Designing a minibinder against an EVE domain

This site poses a mixed chemical problem. An exposed tyrosine lies near charged side chains, while neighboring strands and loops offer backbone groups and small polar side chains. A binder has to cover the nonpolar surface while replacing the hydrogen bonds that the polar groups would otherwise make with water.

The target is an EVE domain-containing protein from Eubacteriales: MRKFLTPFNINKYDAISAYNSLDEIDWTIRTKMKVGDEVYFYCSNPIQKVLMKGVVTKAEVTFDEMIDDSKFYKNEKDVKVDNGRNYIRIKILNIYSKDKSDLLTFEYLKDNGLKGYIQSAQMLDKNKELYDYINKVDNM

The starting design is a minibinder of 91 residues: GLENLSDKEKYEFFKEVIKEVKKLAKTKRSKQLLEDIQELNSLLEKAIKREEKGEDDEEYSPSGGIYPPEVYAQMIVKVIKKFEEEVKASQ

The predicted pose of the binder on its target:
Amino acid sequence: MRKFLTPFNINKYDAISAYNSLDEIDWTIRTKMKVGDEVYFYCSNPIQKVLMKGVVTKAEVTFDEMIDDSKFYKNEKDVKVDNGRNYIRIKILNIYSKDKSDLLTFEYLKDNGLKGYIQSAQMLDKNKELYDYINKVDNM
Amino acid sequence: GLENLSDKEKYEFFKEVIKEVKKLAKTKRSKQLLEDIQELNSLLEKAIKREEKGEDDEEYSPSGGIYPPEVYAQMIVKVIKKFEEEVKASQ
């Protein structure tokens, strides 16, 4: 089982409200993932914290199979369109309490192995210090 | 101030600011903030180039670790303020 840290932009897509309403969301993450991979969702600027954890339930979701989450987009122009690309289906496992998410801020992650700004999904298995820290907080 | 500058002019201005910030970064924390400013200005440059060529990266996902130039410039200003506070506190 692999673990990934991936950013999301709350100013484009309200993933928090989406996962409160839907069990699964189809993400346009370009990094290849497999069923069973775990994903930590880092809310990027301005919040800059890990807020949620999920698990990949389908690695190649077509546009026609996609779950309708259009109402959670901040701008209608950013709603998914059929461009021939596949999505990754991720089921929510946990929406963290404030106590946990406050230990998963950009600053705490940087103090515990994160190397720089998070621009895209990254495999935590290649960063043992960060992997161990996030697992520690996750299991508290 | 910066509102009168183009994105490319802001990038060049921040390069000059980085030269001055380097002279003042004495503590471990201020050196880390300097690295953050340098990284953000590199990301600002990349964002400017993306706008000149189209914004494909912003269309891939709500996974938005990638921003338009104005957001990177705002982030740089915020980190510069944190740097100034750290330098003042270390006196």

All structures and effects on binding described here are computed predictions, not laboratory measurements.

At the start, the binder's second and fourth helices meet the target around its Tyr117, and a binder loop reaches target Asn9, Thr28 and Ser44. Each mutant is made from the best design so far and compared with it.

The first mutant is L43F/P62V. Binder Leu43, in the second helix, rests against target Tyr117 and Gln119, while loop residue Pro62 touches target Tyr13 and pairs backbones with Asn9. With these substitutions, the binder is predicted to grip more tightly, and both are kept. Phe43 has the same partners as the leucine, and Val62 adds target Tyr73. Binder Tyr72 gains a hydrogen bond to target Gln119, as Ser61 loses its bond to target Thr28. Fuller nonpolar packing may explain the gain, though neither substitution can be credited alone.

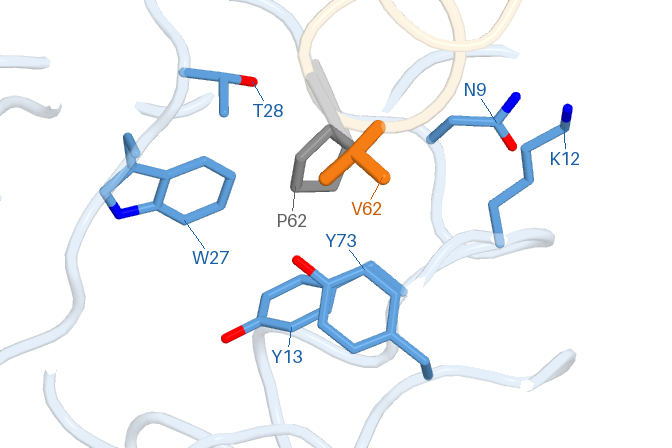
P62V, with the old side chain gray, the new one orange, and target residues including Asn9, Tyr13 and Tyr73 blue. Here and below, any dashes link polar atoms that lie close in one sampled model; the text counts only contacts that most of the models share.

In Q32D/S61W/Y67S, the original Gln32 grazes target Lys110 and Asp111, Ser61 contacts target Asn9 and Lys12, and Tyr67 hydrogen-bonds to target Ser44 and the Asn45 backbone. The predicted verdict is a large loss, with no reliable bound arrangement. A bulky tryptophan may crowd the loop and a small serine may leave a gap, but these effects cannot be separated.

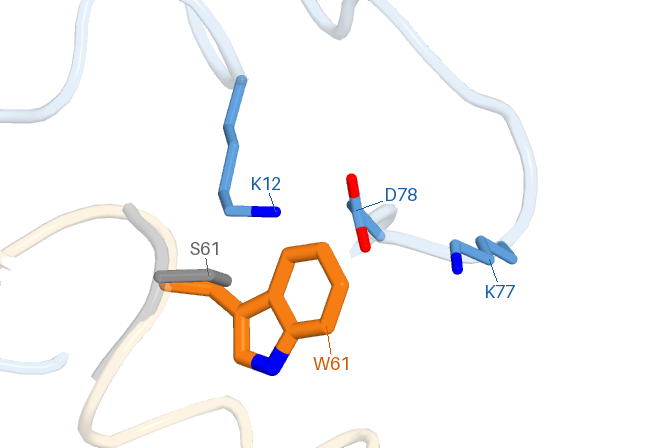
S61W beside target Lys12, Lys77 and Asp78.

S61N/S63N lengthens two loop serines: Ser61, against target Lys12, and Ser63, hydrogen-bonded to target Thr28. For this pair, modelled binding gets worse. Asn61 bonds to target Lys12 and Asn63 to target Phe8 and Thr28, but binder Gly65 loses its backbone bond to target Gln119. The new bonds may come at the price of a shifted loop.

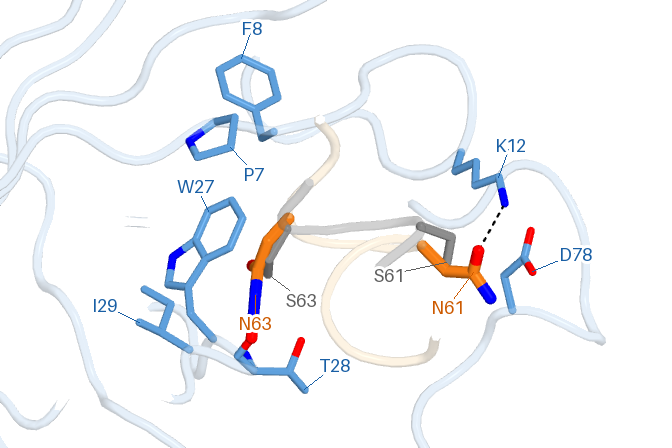
S61N/S63N near target Phe8, Lys12 and Thr28.

E39G/L40A/K82A shortens three helical side chains. Binder Glu39 lies against target Gly116 and Tyr117 and bonds to the latter's backbone, Leu40 touches the same tyrosine, and Lys82 forms a salt bridge with target Glu107. Engagement is expected to be severely impaired, and no convincing complex emerges. Removing packing and a charge pair together probably costs too much, and glycine may also loosen the helix.

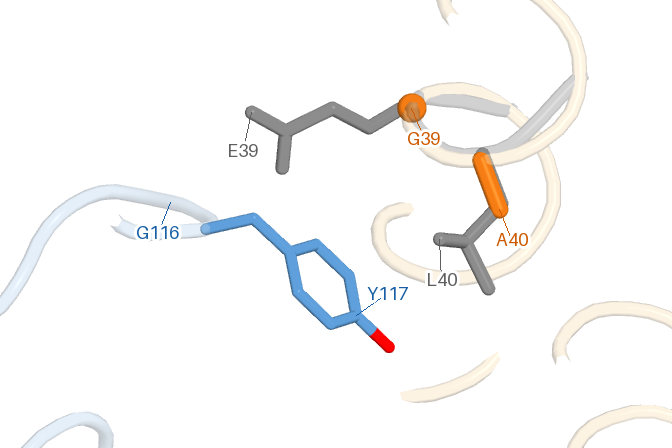
E39G/L40A laid onto the earlier design's pose, by target Gly116 and Tyr117.

In S63N/G64S/P69A, the old Ser63 bonds to target Thr28, Gly64 brushes target Pro7 and nearby residues, and Pro69 has no lasting contact. This mutant is predicted to hold more tightly and becomes the best design so far. Asn63 bonds to both side chain and backbone of target Thr28 and lies against Trp27 and Ile29. Ser64 and Ala69 add no firm contacts, but may help the loop accommodate the longer amide.

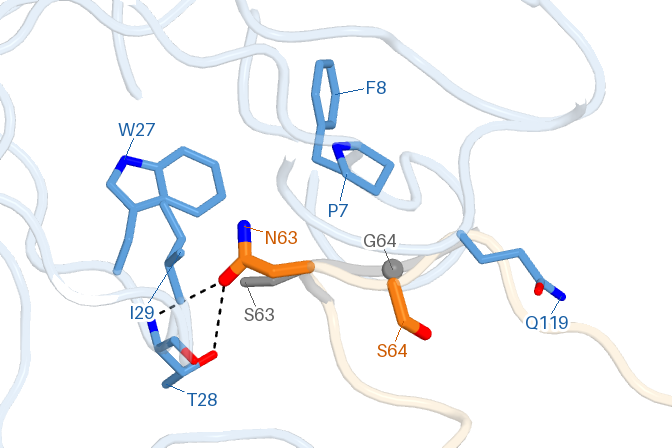
S63N/G64S near target Trp27, Thr28, Ile29 and Gln119.

D7A/S61N changes binder Asp7, away from the interface in the first helix, and Ser61, which now only skims target Asn9 and Lys12. The computed verdict is neutral, and neither is kept. Ala7 finds no partner and Asn61 remains peripheral, which probably explains the tie.

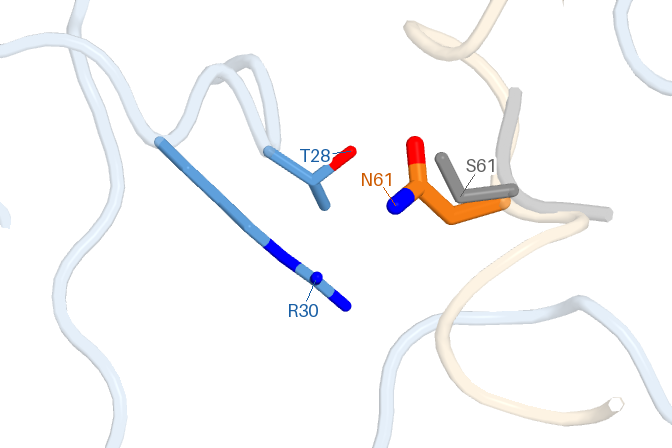
S61N beside target Thr28 and Arg30.

N4K/E59P/S61N replaces that same serine along with binder Asn4 and Glu59, neither in steady contact. Here predicted binding stays where it was. Asn61 only grazes target Lys12 and Thr28, and the proline seems tolerated in the third helix.

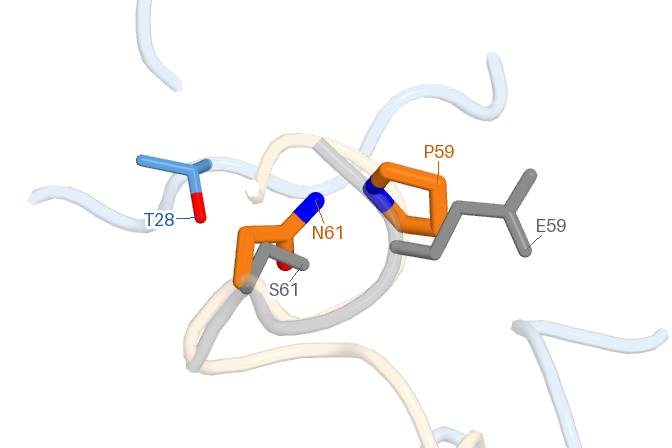
S61N/E59P with target Thr28.

E39H/E58Y/Y72E alters three binder helices. Glu39 sits on target Gly116 and Tyr117, Glu58 pairs with target Arg30 and Arg85, and Tyr72 bonds to target Gln119. If the binder takes these on, its engagement is expected to suffer greatly. No dependable placement is found, plausibly because several polar anchors go at once.

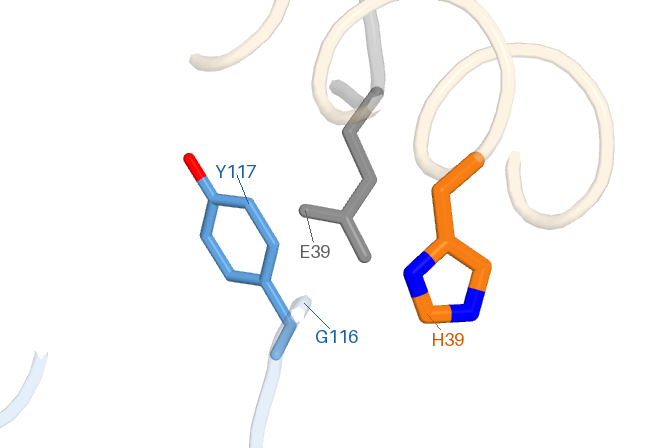
E39H beside target Gly116 and Tyr117.

N4K/S61N changes the noncontacting Asn4 and the lightly contacting Ser61 of the binder. The modelled grip is about as tight as that of the best design so far. Lys4 makes no steady contact and Asn61 only faint ones, so there is apparently little to gain or lose.

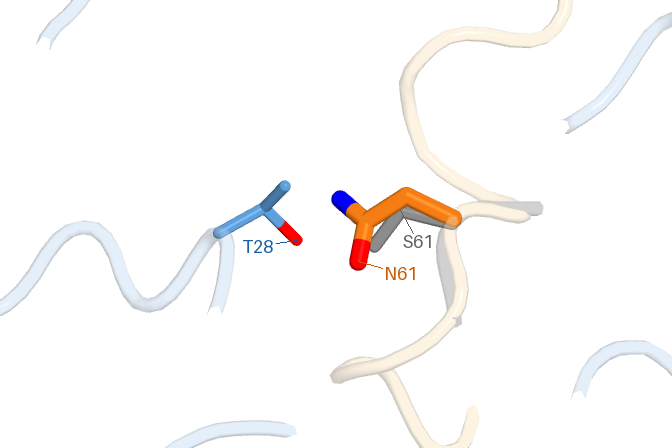
S61N next to target Thr28.

K22E/S61N pairs the same loop substitution with a charge reversal at binder Lys22, a first-helix residue without a target partner. The prediction is again neutral, leaving the best design so far unchanged. Glu22 stays out of contact, where its charge probably matters little, and Asn61 merely brushes the surface.

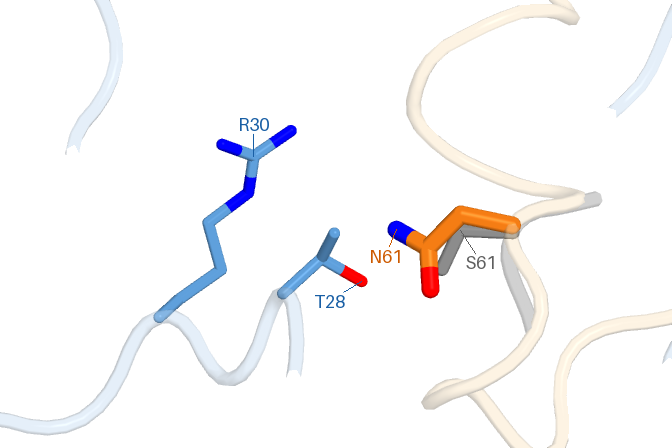
S61N near target Thr28 and Arg30.

S61T/G65L replaces binder Ser61, at the fringe, and Gly65, whose backbone bonds to that of target Gln119. With these, computed binding gets worse. Thr61 touches target Thr28, and Leu65 keeps the backbone bond while meeting target Pro7, Asn9, Tyr42 and Ser44. Although other loop contacts also form, binder Asn63 loses its bonds to target Thr28, and Tyr67 its bond to target Ser44. The added bulk seems to displace existing polar contacts.

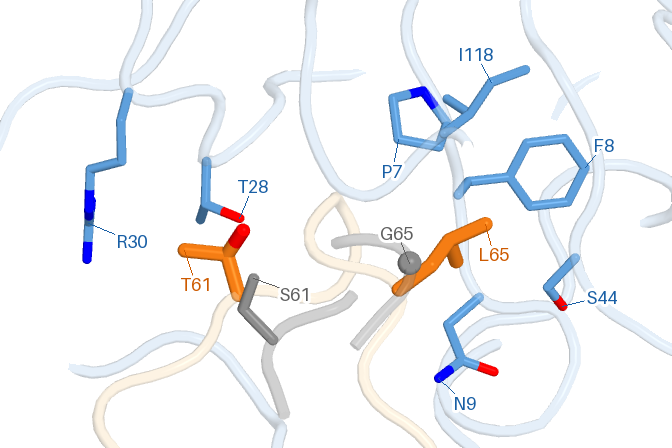
S61T/G65L among target Pro7, Asn9, Thr28 and Ser44.

E39N/F43Q puts amides in place of binder Glu39 and Phe43, both lying against target Tyr117. Engagement is predicted to be badly impaired, with no credible bound structure. The likely cause is poorer coverage of that tyrosine, perhaps with loss of the bond to its backbone.

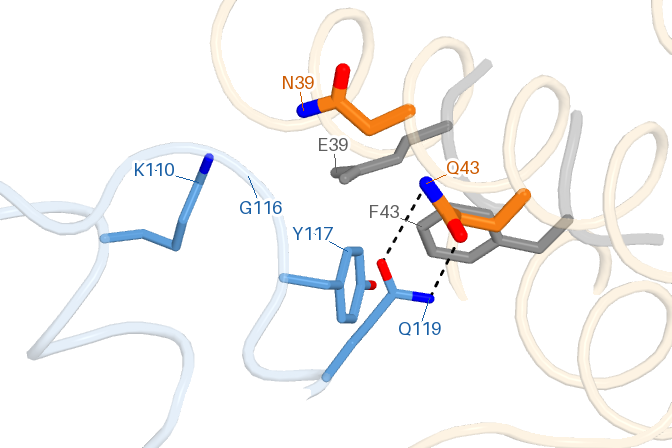
E39N/F43Q near target Gly116, Tyr117 and Gln119.

E39P/F43L changes the same two neighbors of target Tyr117. The binder is now expected to grip far more loosely, and it cannot be placed reliably. Leu43 was compatible with the starting complex, so suspicion falls on proline, which removes the glutamate side chain and tends to break helices.

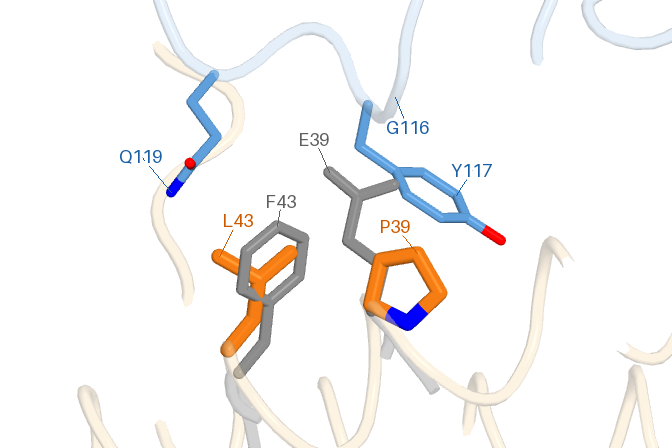
E39P/F43L beside target Gly116, Tyr117 and Gln119.

In D36K/L40H/Y60F, binder Asp36 forms a salt bridge with target Lys110 and, like Leu40, touches target Tyr117, while Tyr60 contacts target Lys12. The computed verdict is a heavy loss, without a trustworthy complex. Lysine facing lysine should repel, and histidine may be too polar for the leucine's place, though neither is tested alone.

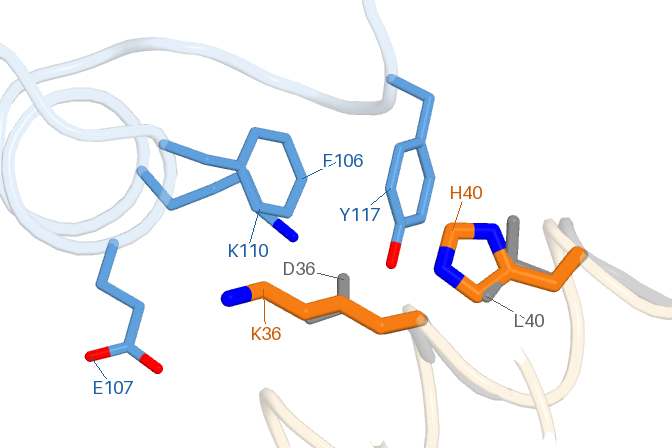
D36K/L40H laid onto the earlier design's pose, near target Phe106, Lys110 and Tyr117.

R29K/S30T/Y67L changes binder Arg29, paired with target Glu107, the noncontacting Ser30, and Tyr67, bonded to target Ser44 and Asn45. Predicted binding stays about level, and the mutant is not kept. The salt bridge and hydrogen bonds disappear, while binder Val71 settles against target Asn45. That packing may compensate, or the lost bonds may be worth little.

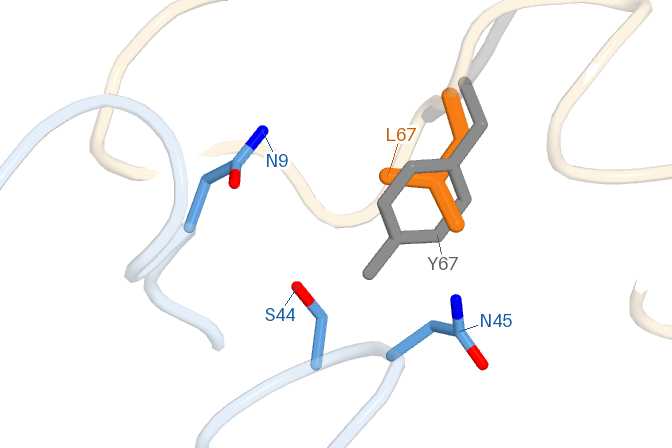
Y67L beside target Asn9, Ser44 and Asn45.

Y60K/S61N replaces binder Tyr60, which leans on target Lys12 and bonds to it through the backbone, and the adjacent, lightly contacting Ser61. Engagement is expected to be enhanced, and both are kept. Lys60 only grazes target Lys12 and Asp78, but Asn61 now bonds to the side chain and backbone of target Thr28. Binder Gln32, Asp36 and Asn63 gain contacts with target Asp111, Phe106 and Pro7, respectively. Since earlier mutants carrying S61N bring no gain, replacing the tyrosine may be what lets the asparagine settle.

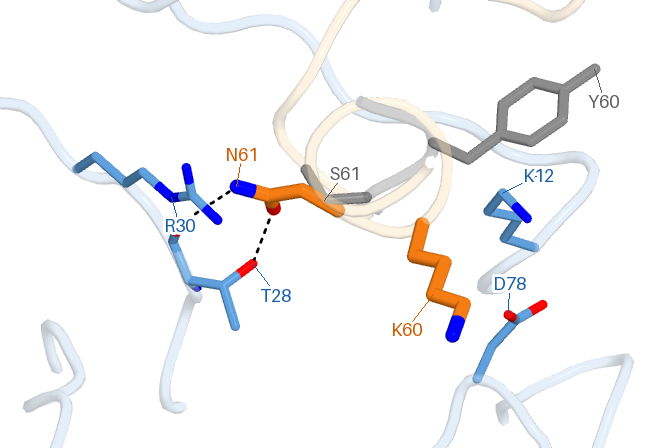
Y60K/S61N near target Lys12, Thr28, Arg30 and Asp78.

The best design overall carries L43F/Y60K/S61N/P62V/S63N/G64S/P69A and is predicted to bind far better than the start, with a confidently modelled interface.

Its sequence is: GLENLSDKEKYEFFKEVIKEVKKLAKTKRSKQLLEDIQELNSFLEKAIKREEKGEDDEEKNVNSGIYPAEVYAQMIVKVIKKFEEEVKASQ

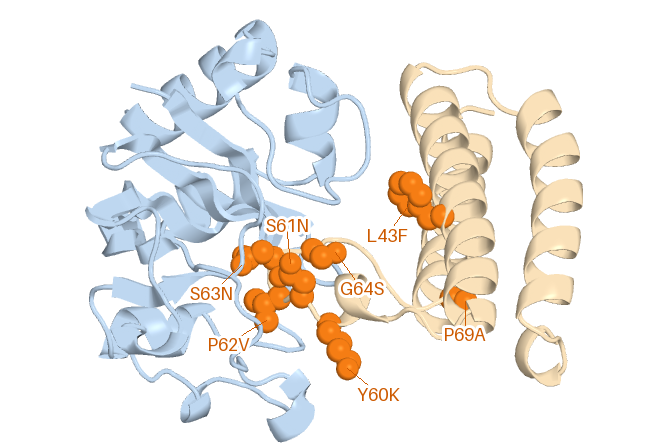
The final complex, with the target pale blue, the binder pale orange and side chains that differ from the start as orange spheres.

The predictions favor a helix that covers target Tyr117 with binder Asp36, Glu39, Leu40 and Phe43. That means an acid at 36 facing target Lys110, a glutamate at 39 reaching the tyrosine's backbone, and sizeable nonpolar side chains at 40 and 43. Every mutant altering 36, 39 or 40 fares far worse, although each carries other substitutions too. Binder Tyr72 and Met75 border this patch, and Glu58 and Lys82 complement target Arg30 and Glu107.

In the binder loop, the predictions favor asparagines at 61 and 63 around target Thr28, accompanied by Lys60, Val62, Ser64 and Ala69, with backbone bonds from Val62 to target Asn9 and from Gly65 to target Gln119. Binder positions 29 and 67 allow some latitude. The things to avoid appear to be helix breakers or lost packing over target Tyr117, positive charge opposite target Lys110, and bulk at binder position 65 that adds contacts at the expense of existing hydrogen bonds.